User: Which surface of the bacterial DUF503 domain-containing protein does this nanobody cover?

Target: MVVASQTWELSLHGCASLKQKRSVIRSLRDRLRSKFNVSVAETGLQDVHARALLTIAVVSSDGRLVQSVLDKADRLVEEHGVATIVRVDREVY

Starting nanobody: QVQLQESGGGLVQAGGSLRLSCAASERIFSVSAIGWFRQAPGREREFLAQIRPYGGKTYYAESVKDRTTISRDNAKNTVYLEMNNLNADDTGIYFCAADRRRDRPLTEESDYWGQGTQVTVSS

A model of the two together, with the target as the first chain:
């Protein structure tokens, strides 16, 4: 059994308000849930309209599948186009 | 755990080439920018090149870009540095570095560093 998480620190330079940020974050969360069997949440910087911490978690008996999901999720976030990835942290438990 | 491990250094004749390898742990390789610095005796570390995950976007220091290639092998979690037409000024310790930061080039304050591998260029 493998449990892993991946956290993106995002820069949202185009967002002038928390309302705009919530729309961007909801879009990312919805797309991640749509494409992958993962848990997704904003895990920090909730009060900062120009930044966010977005975290996914995944569990599988297959470590290669876990790594593949995390890699594909990272690509999805990077290609989304509205948020810039500042930093990525990956943990395997 | 060893996070970054360089290999391939040694004695090289002037005009020759070097090919260095940086083996990275799976977690670092998957999300980090990985690149190379070098340090001549008595000097500060000098950035040479970096490569990002996915797409393999590369960036080179202007001073070496016409004779240097950085590449990655995703199956081996390894990044390579090739440099041609070596001269005595290329002598130094070559370090692999990696950083989770993706919004800037690698710096001397990068998260992870290898032990370094010595390259010596003889005439």
């Amino acid at each position: 059994m493998v449990v892993a998480s991946q956290t993106w620190e995002l820069s949202l330079h185009g967002c002038a308000s928390l309302k705009q940020k919530r729309s961007v974050i909801r879009s990312l969360r919805d797309r991640l849930r749509s494409k992958f069997n993962v848990s997704v949440a904003e895990t920090g910087l909730q009060d900062v309209h120009a930044r966010a911490l977005l975290t996914i978690a995944v569990v599988s008996s297959d470590g290669r599948l876990v790594q593949s999901v995390l890699d594909k999720a990272d690509r999805l976030v990077e290609e989304h186009g509205v948020a810039t990835i500042v930093r990525v942290d990956r943990e395997v438990y | 755990q060893v996070q970054l491990q360089e290999s391939g250094g040694g004695l090289v004749q002037a005009g020759g080439s070097l090919r260095l390898s940086c083996a990275a742990s799976e977690r670092i390789f998957s999300v980090s920018a990985i690149g190379w610095f070098r340090q001549a005796p008595g000097r500060e570390r000098e950035f040479l090149a970096q490569i990002r995950p996915y797409g393999g976007k590369t960036y080179y220091a202007e001073s070496v870009k016409d004779r240097t290639t950085i590449s990655r092998d995703n199956a081996k979690n390894t990044v390579y540095l090739e440099m041609n037409n070596l001269n005595a000024d290329d002598t130094g310790i070559y370090f692999c570095a990696a950083d989770r930061r993706r919004d800037r080039p690698l710096t001397e304050e990068s998260d992870y560093w290898g032990q370094g591998t010595q390259v010596t260029v003889s005439s």

Reply: It covers a largely acidic helical face, including target D71, D74 and E78, and the neighbouring strand around V86 to R90. Numbering is sequential along each chain, without an antibody scheme. All structures and binding effects here are computed, not measured.

User: What do S30→R, R52→N, Y54→F and K57→I do? Binder S30 hydrogen-bonds to target Q67 and R90, R52 pairs with E78, Y54 touches D71 and hydrogen-bonds to D74, and K57 has no steady contact.

Reply: Computed binding goes up, making this the baseline. R30 forms a salt bridge with target D71, F54 lies against D71, D74 and R75, and I57 meets E78, which N52 only grazes. No single edit can take the credit.

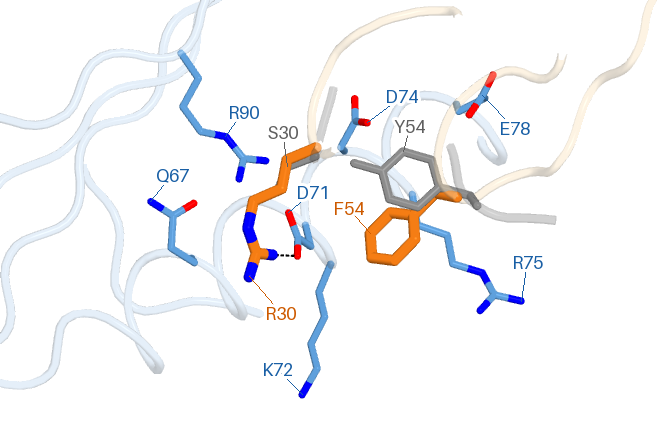
Y54→F and S30→R, old side chains gray and new orange, with target residues including Q67, D71 and D74 in blue. Each close-up shows one of several predicted models, with close polar atoms joined by dashes; some don't hold up in repeat predictions, and the text doesn't count them.

User: And L106→S? Binder L106 has no steady target contact.

Reply: The modelled interaction gets weaker, so leucine stays. Serine makes no lasting contact either, leaving the loss unexplained.

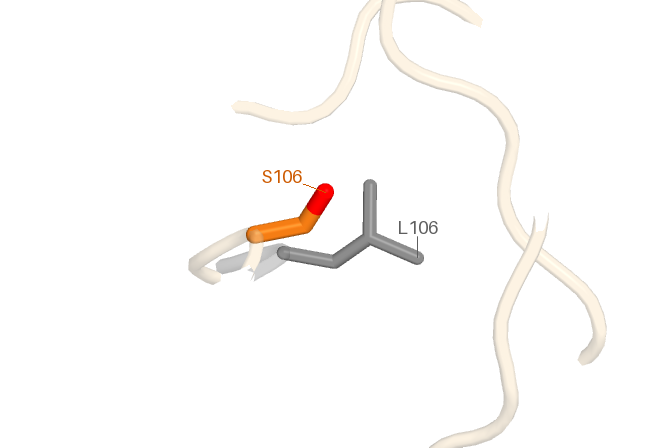
L106→S, with no target residue close enough to draw.

User: What about S32→F with F54→R? S32 has no steady partner, while F54 rests on target D71, D74 and R75.

Reply: The modelled interface improves, and both edits join the baseline. R54 forms salt bridges with target D71 and D74 and lies along R75 and E78, while F32 finds no partner. The charge pairing probably outweighs repulsion from target R75 and R90, though the edits are not separated.

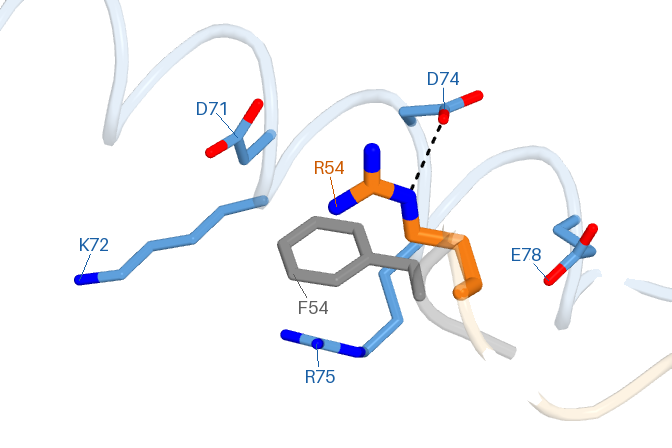
F54→R beside target D71, D74, R75 and E78.

User: How about R100→G and R101→Y in CDR3? R100 pairs with target D89, and R101 touches V86 and the like-charged R87.

Reply: Computed binding goes down sharply, and neither is kept. G100 makes a backbone hydrogen bond with target V88, and Y101 still touches V86 and R87. However, the D89 salt bridge disappears, as does the one from binder R102 to target E78, which may explain the drop.

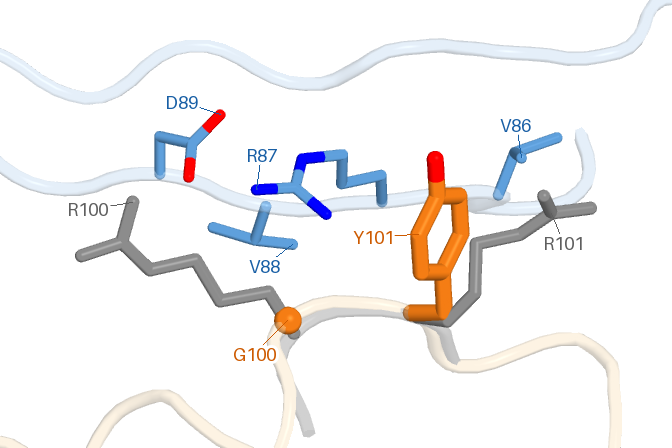
R100→G and R101→Y along target V86 to D89.

User: Consider V31→A, R54→L, R100→K and D103→E. V31 touches target V88 and R90, R54 bridges D71 and D74, R100 pairs with D89, and D103 touches V86.

Reply: The modelled interface deteriorates badly, so the baseline stands. The nanobody has no reliable placement from which to read contacts. Losing the charge at binder position 54 is one possible cause among several.

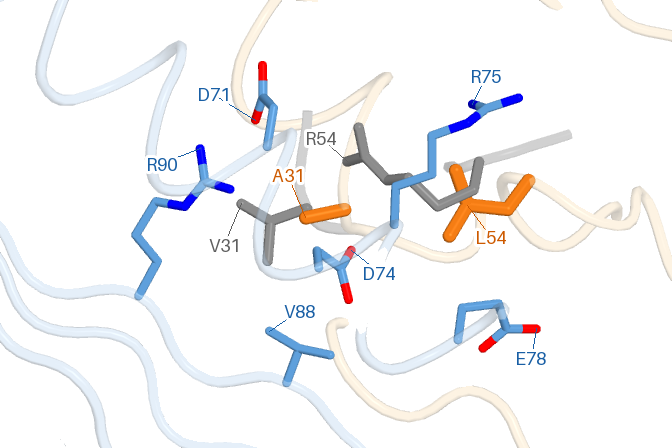
R54→L and V31→A near target D71, D74, V88 and R90.

User: What happens with T107→V and S110→V? Neither CDR3 residue steadily touches the target.

Reply: The modelled interaction gets stronger, and both valines carry forward. Neither has a steady target contact, so the interface offers no direct explanation. An effect on loop shape is conceivable.

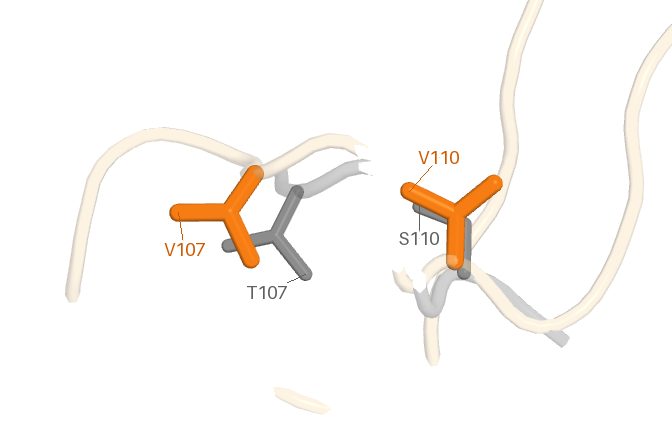
T107→V and S110→V, with no target residue in drawing range.

User: And R54→E alone, replacing the arginine that bridges target D71 and D74?

Reply: Computed binding goes far down, and arginine stays. No dependable binding arrangement emerges. Glutamate would put a negative charge beside two aspartates, probably turning attraction into repulsion.

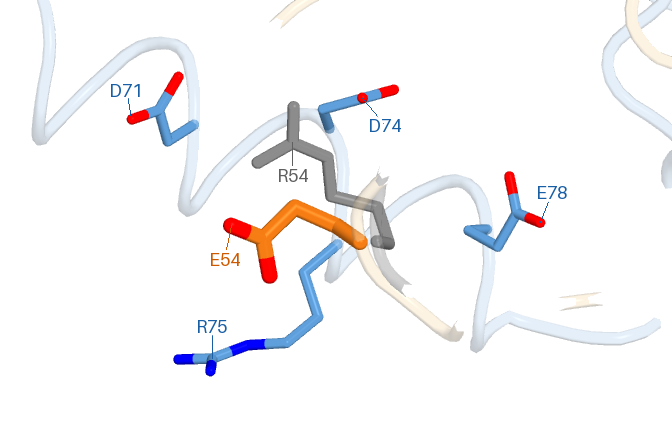
R54→E with target D71, D74, R75 and E78.

User: Take R30→S, V31→I, G56→Y and R102→K. R30 pairs with target D71, V31 touches V88 and R90, and G56 has no steady partner. Binder R102 bridges target D74 and E78, rests on I85 and V88, and shares a backbone hydrogen bond with V86.

Reply: This design is dropped, as its modelled interaction is much weaker. Its placement is uncertain. Lysine keeps the charge but lacks arginine's broad, flat hydrogen-bonding group, which could matter at 102, although the other edits may contribute.

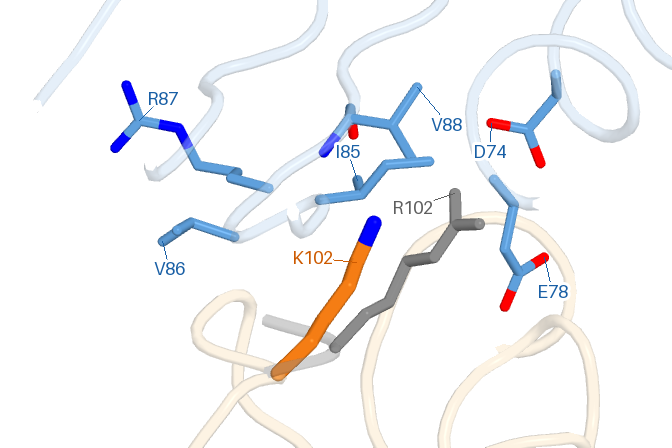
R102→K among target D74, E78 and I85 to V88.

User: What of R54→Y with D103→L? R54 pairs with target D71 and D74, and D103 touches V86.

Reply: The modelled interface deteriorates greatly, leaving the baseline unchanged. The new contacts cannot be trusted, but losing the arginine's salt bridges plausibly plays a part.

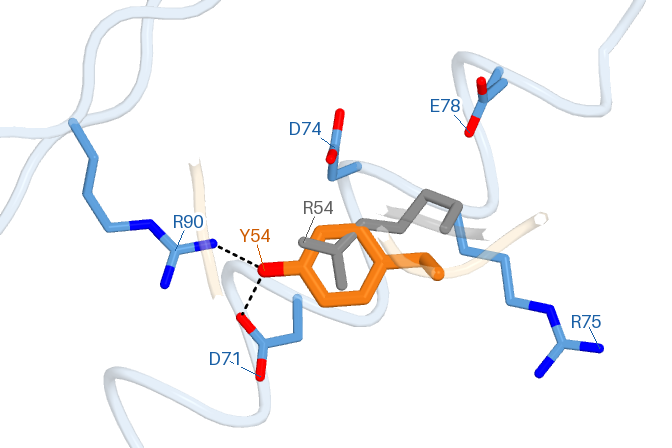
R54→Y near target D71, D74 and R75.

User: Suppose N52→R accompanies R102→Y. N52 grazes target E78, while R102 spans the target's helix and strand.

Reply: Computed binding goes down steeply, and both edits are discarded. The model settles on no clear arrangement. Arginine at 52 was compatible with the starting interface, so suspicion falls more on tyrosine, which cannot replace R102's salt bridges.

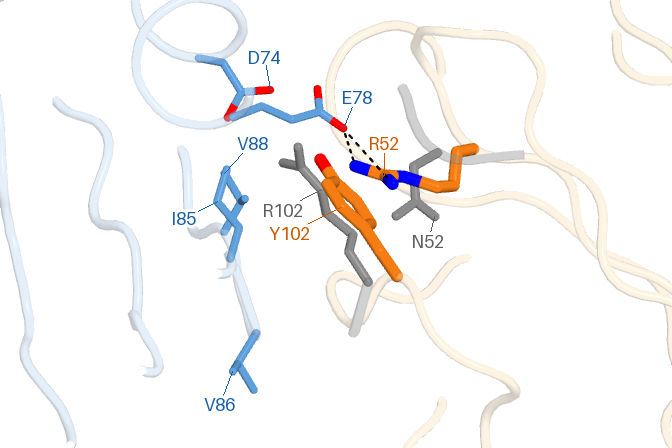
R102→Y and N52→R near target D74, E78 and V86.

User: And R54→L with R102→N? Between them, these arginines pair with target D71, D74 and E78.

Reply: The modelled interaction becomes far weaker, so both arginines remain. There is no convincing placement, probably because the acidic helix loses two positive partners at once.

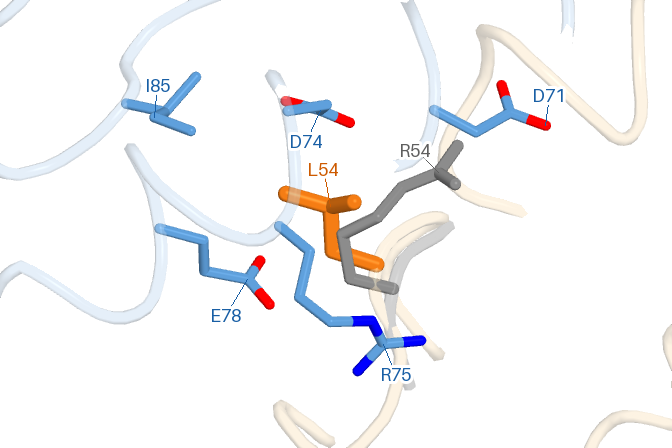
R54→L, laid onto the earlier design's pose, beside target D71, D74 and E78.

User: What does R54→Y do by itself, where arginine bridges target D71 and D74?

Reply: Computed binding goes down, and the baseline holds. Tyrosine hydrogen-bonds to target D71 and touches D74 and R75, while binder R102 loses contact with target V88. A neutral hydrogen bond seems an incomplete substitute for charge pairing.

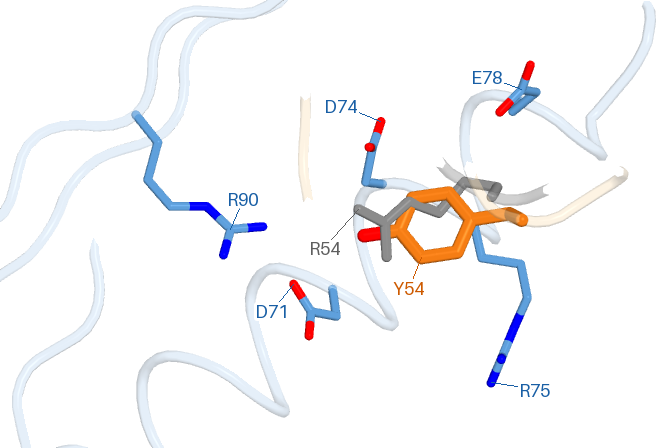
R54→Y with target D71, D74, R75, E78 and R90.

User: How about R54→Y plus R101→Y? R54 bridges those same aspartates, and binder R101 sits near the like-charged target R87.

Reply: Here the modelled interface deteriorates severely, and neither edit is adopted. Y54 touches target D74 and R75, and Y101 lies on V86 and R87. The loss exceeds that of R54→Y alone, suggesting that tyrosine at 101 adds a cost despite removing a repulsion.

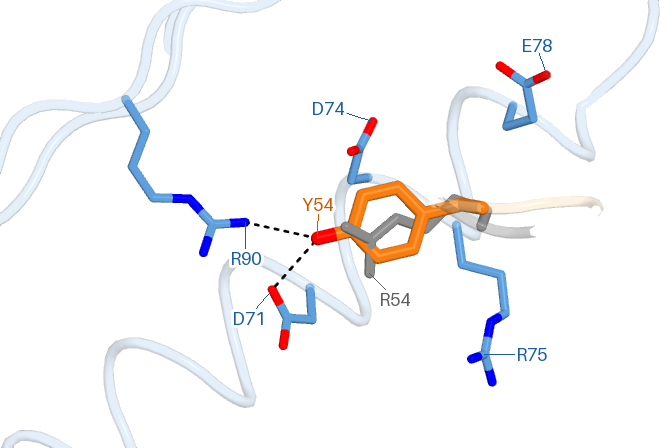
R54→Y against target D71, D74 and R75.

User: What comes of V31→Y, R54→I, G56→T and R102→N? V31 touches target V88 and R90, G56 lacks a steady contact, and both arginines engage the acidic helix.

Reply: The modelled interaction gets much weaker, so none is retained. The binding geometry is unresolved. Removing both positive charges is a likely cause, and added bulk at binder position 31 might contribute.

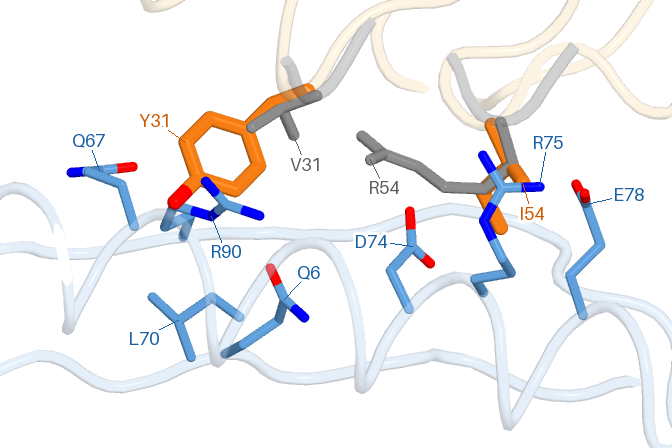
R54→I and V31→Y, laid onto the earlier design's pose, near target Q67, D74 and R90.

User: And D99→S? Binder D99 makes no steady target contact.

Reply: Computed binding goes up, giving a new baseline. Serine has no steady partner either, but binder R100 gains a backbone hydrogen bond with target V88. Binder V31 loses its contact with that valine, and R101 no longer sits close to target R87. The loop may settle better along the strand.

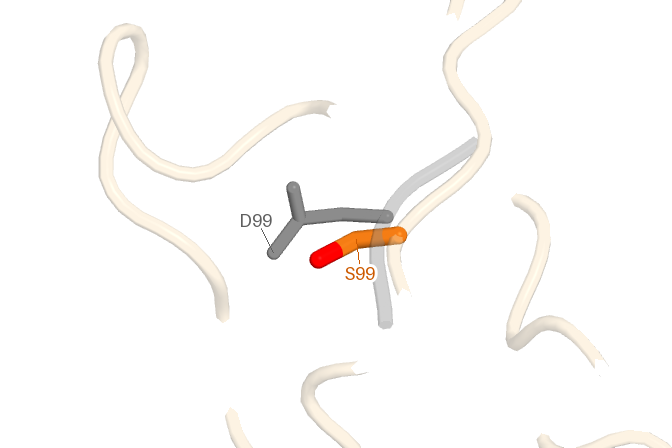
D99→S, with no target residue near enough to show.

User: What about R54→Y with I57→L? R54 bridges target D71 and D74, and I57 rests against E78.

Reply: The modelled interface deteriorates, and both edits are set aside. Y54 touches only target D71, and L57 scarcely reaches E78. Lost salt bridges again seem relevant, while leucine's share is unclear.

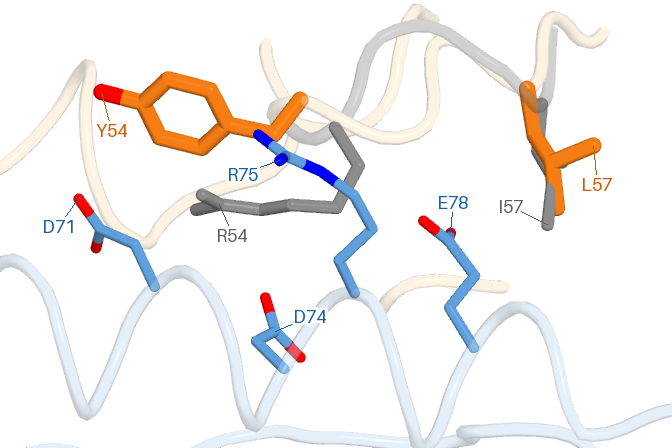
R54→Y and I57→L beside target D71, D74, R75 and E78.

User: Which design is best overall, and what does this target want?

Reply: The best carries S30→R, S32→F, R52→N, Y54→R, K57→I, D99→S, T107→V and S110→V. Its interface is confidently modelled, and its predicted binding is far stronger than at the start.

Final nanobody: QVQLQESGGGLVQAGGSLRLSCAASERIFRVFAIGWFRQAPGREREFLAQINPRGGITYYAESVKDRTTISRDNAKNTVYLEMNNLNADDTGIYFCAASRRRDRPLVEEVDYWGQGTQVTVSS

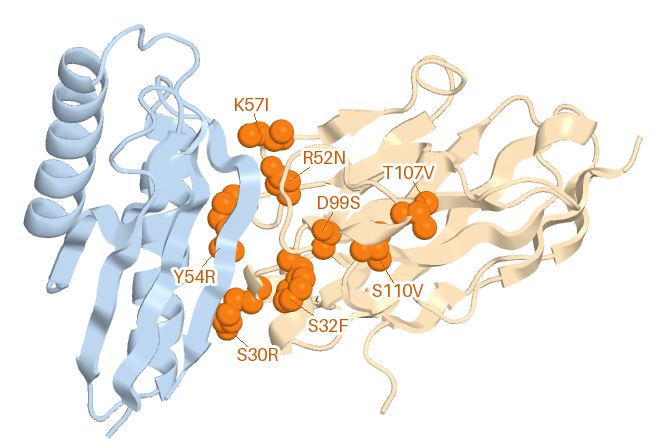
The final complex, target pale blue and binder pale orange, with side chains that differ from the start as orange spheres.

The predictions favor arginines facing the acidic helix: binder R30 at target D71, R54 at D71 and D74, and R102 at D74. The evidence is clearest at 54, where tyrosine alone lowers computed binding and glutamate lowers it greatly. Every design replacing R102 fares far worse, though each includes other edits.

Along the strand, they favor backbone hydrogen bonds from binder R100 and R102 to target V88 and V86, plus R100's salt bridge to D89. Binder V31, I57 and D103 supply the surrounding packing. Away from direct contact, the binder's CDR3 does better with serine at 99, leucine at 106 and the valine pair at 107 and 110. The predictions argue against acidic or neutral replacements for R54 and, less directly, against tyrosine at 101 or giving up R100 or R102.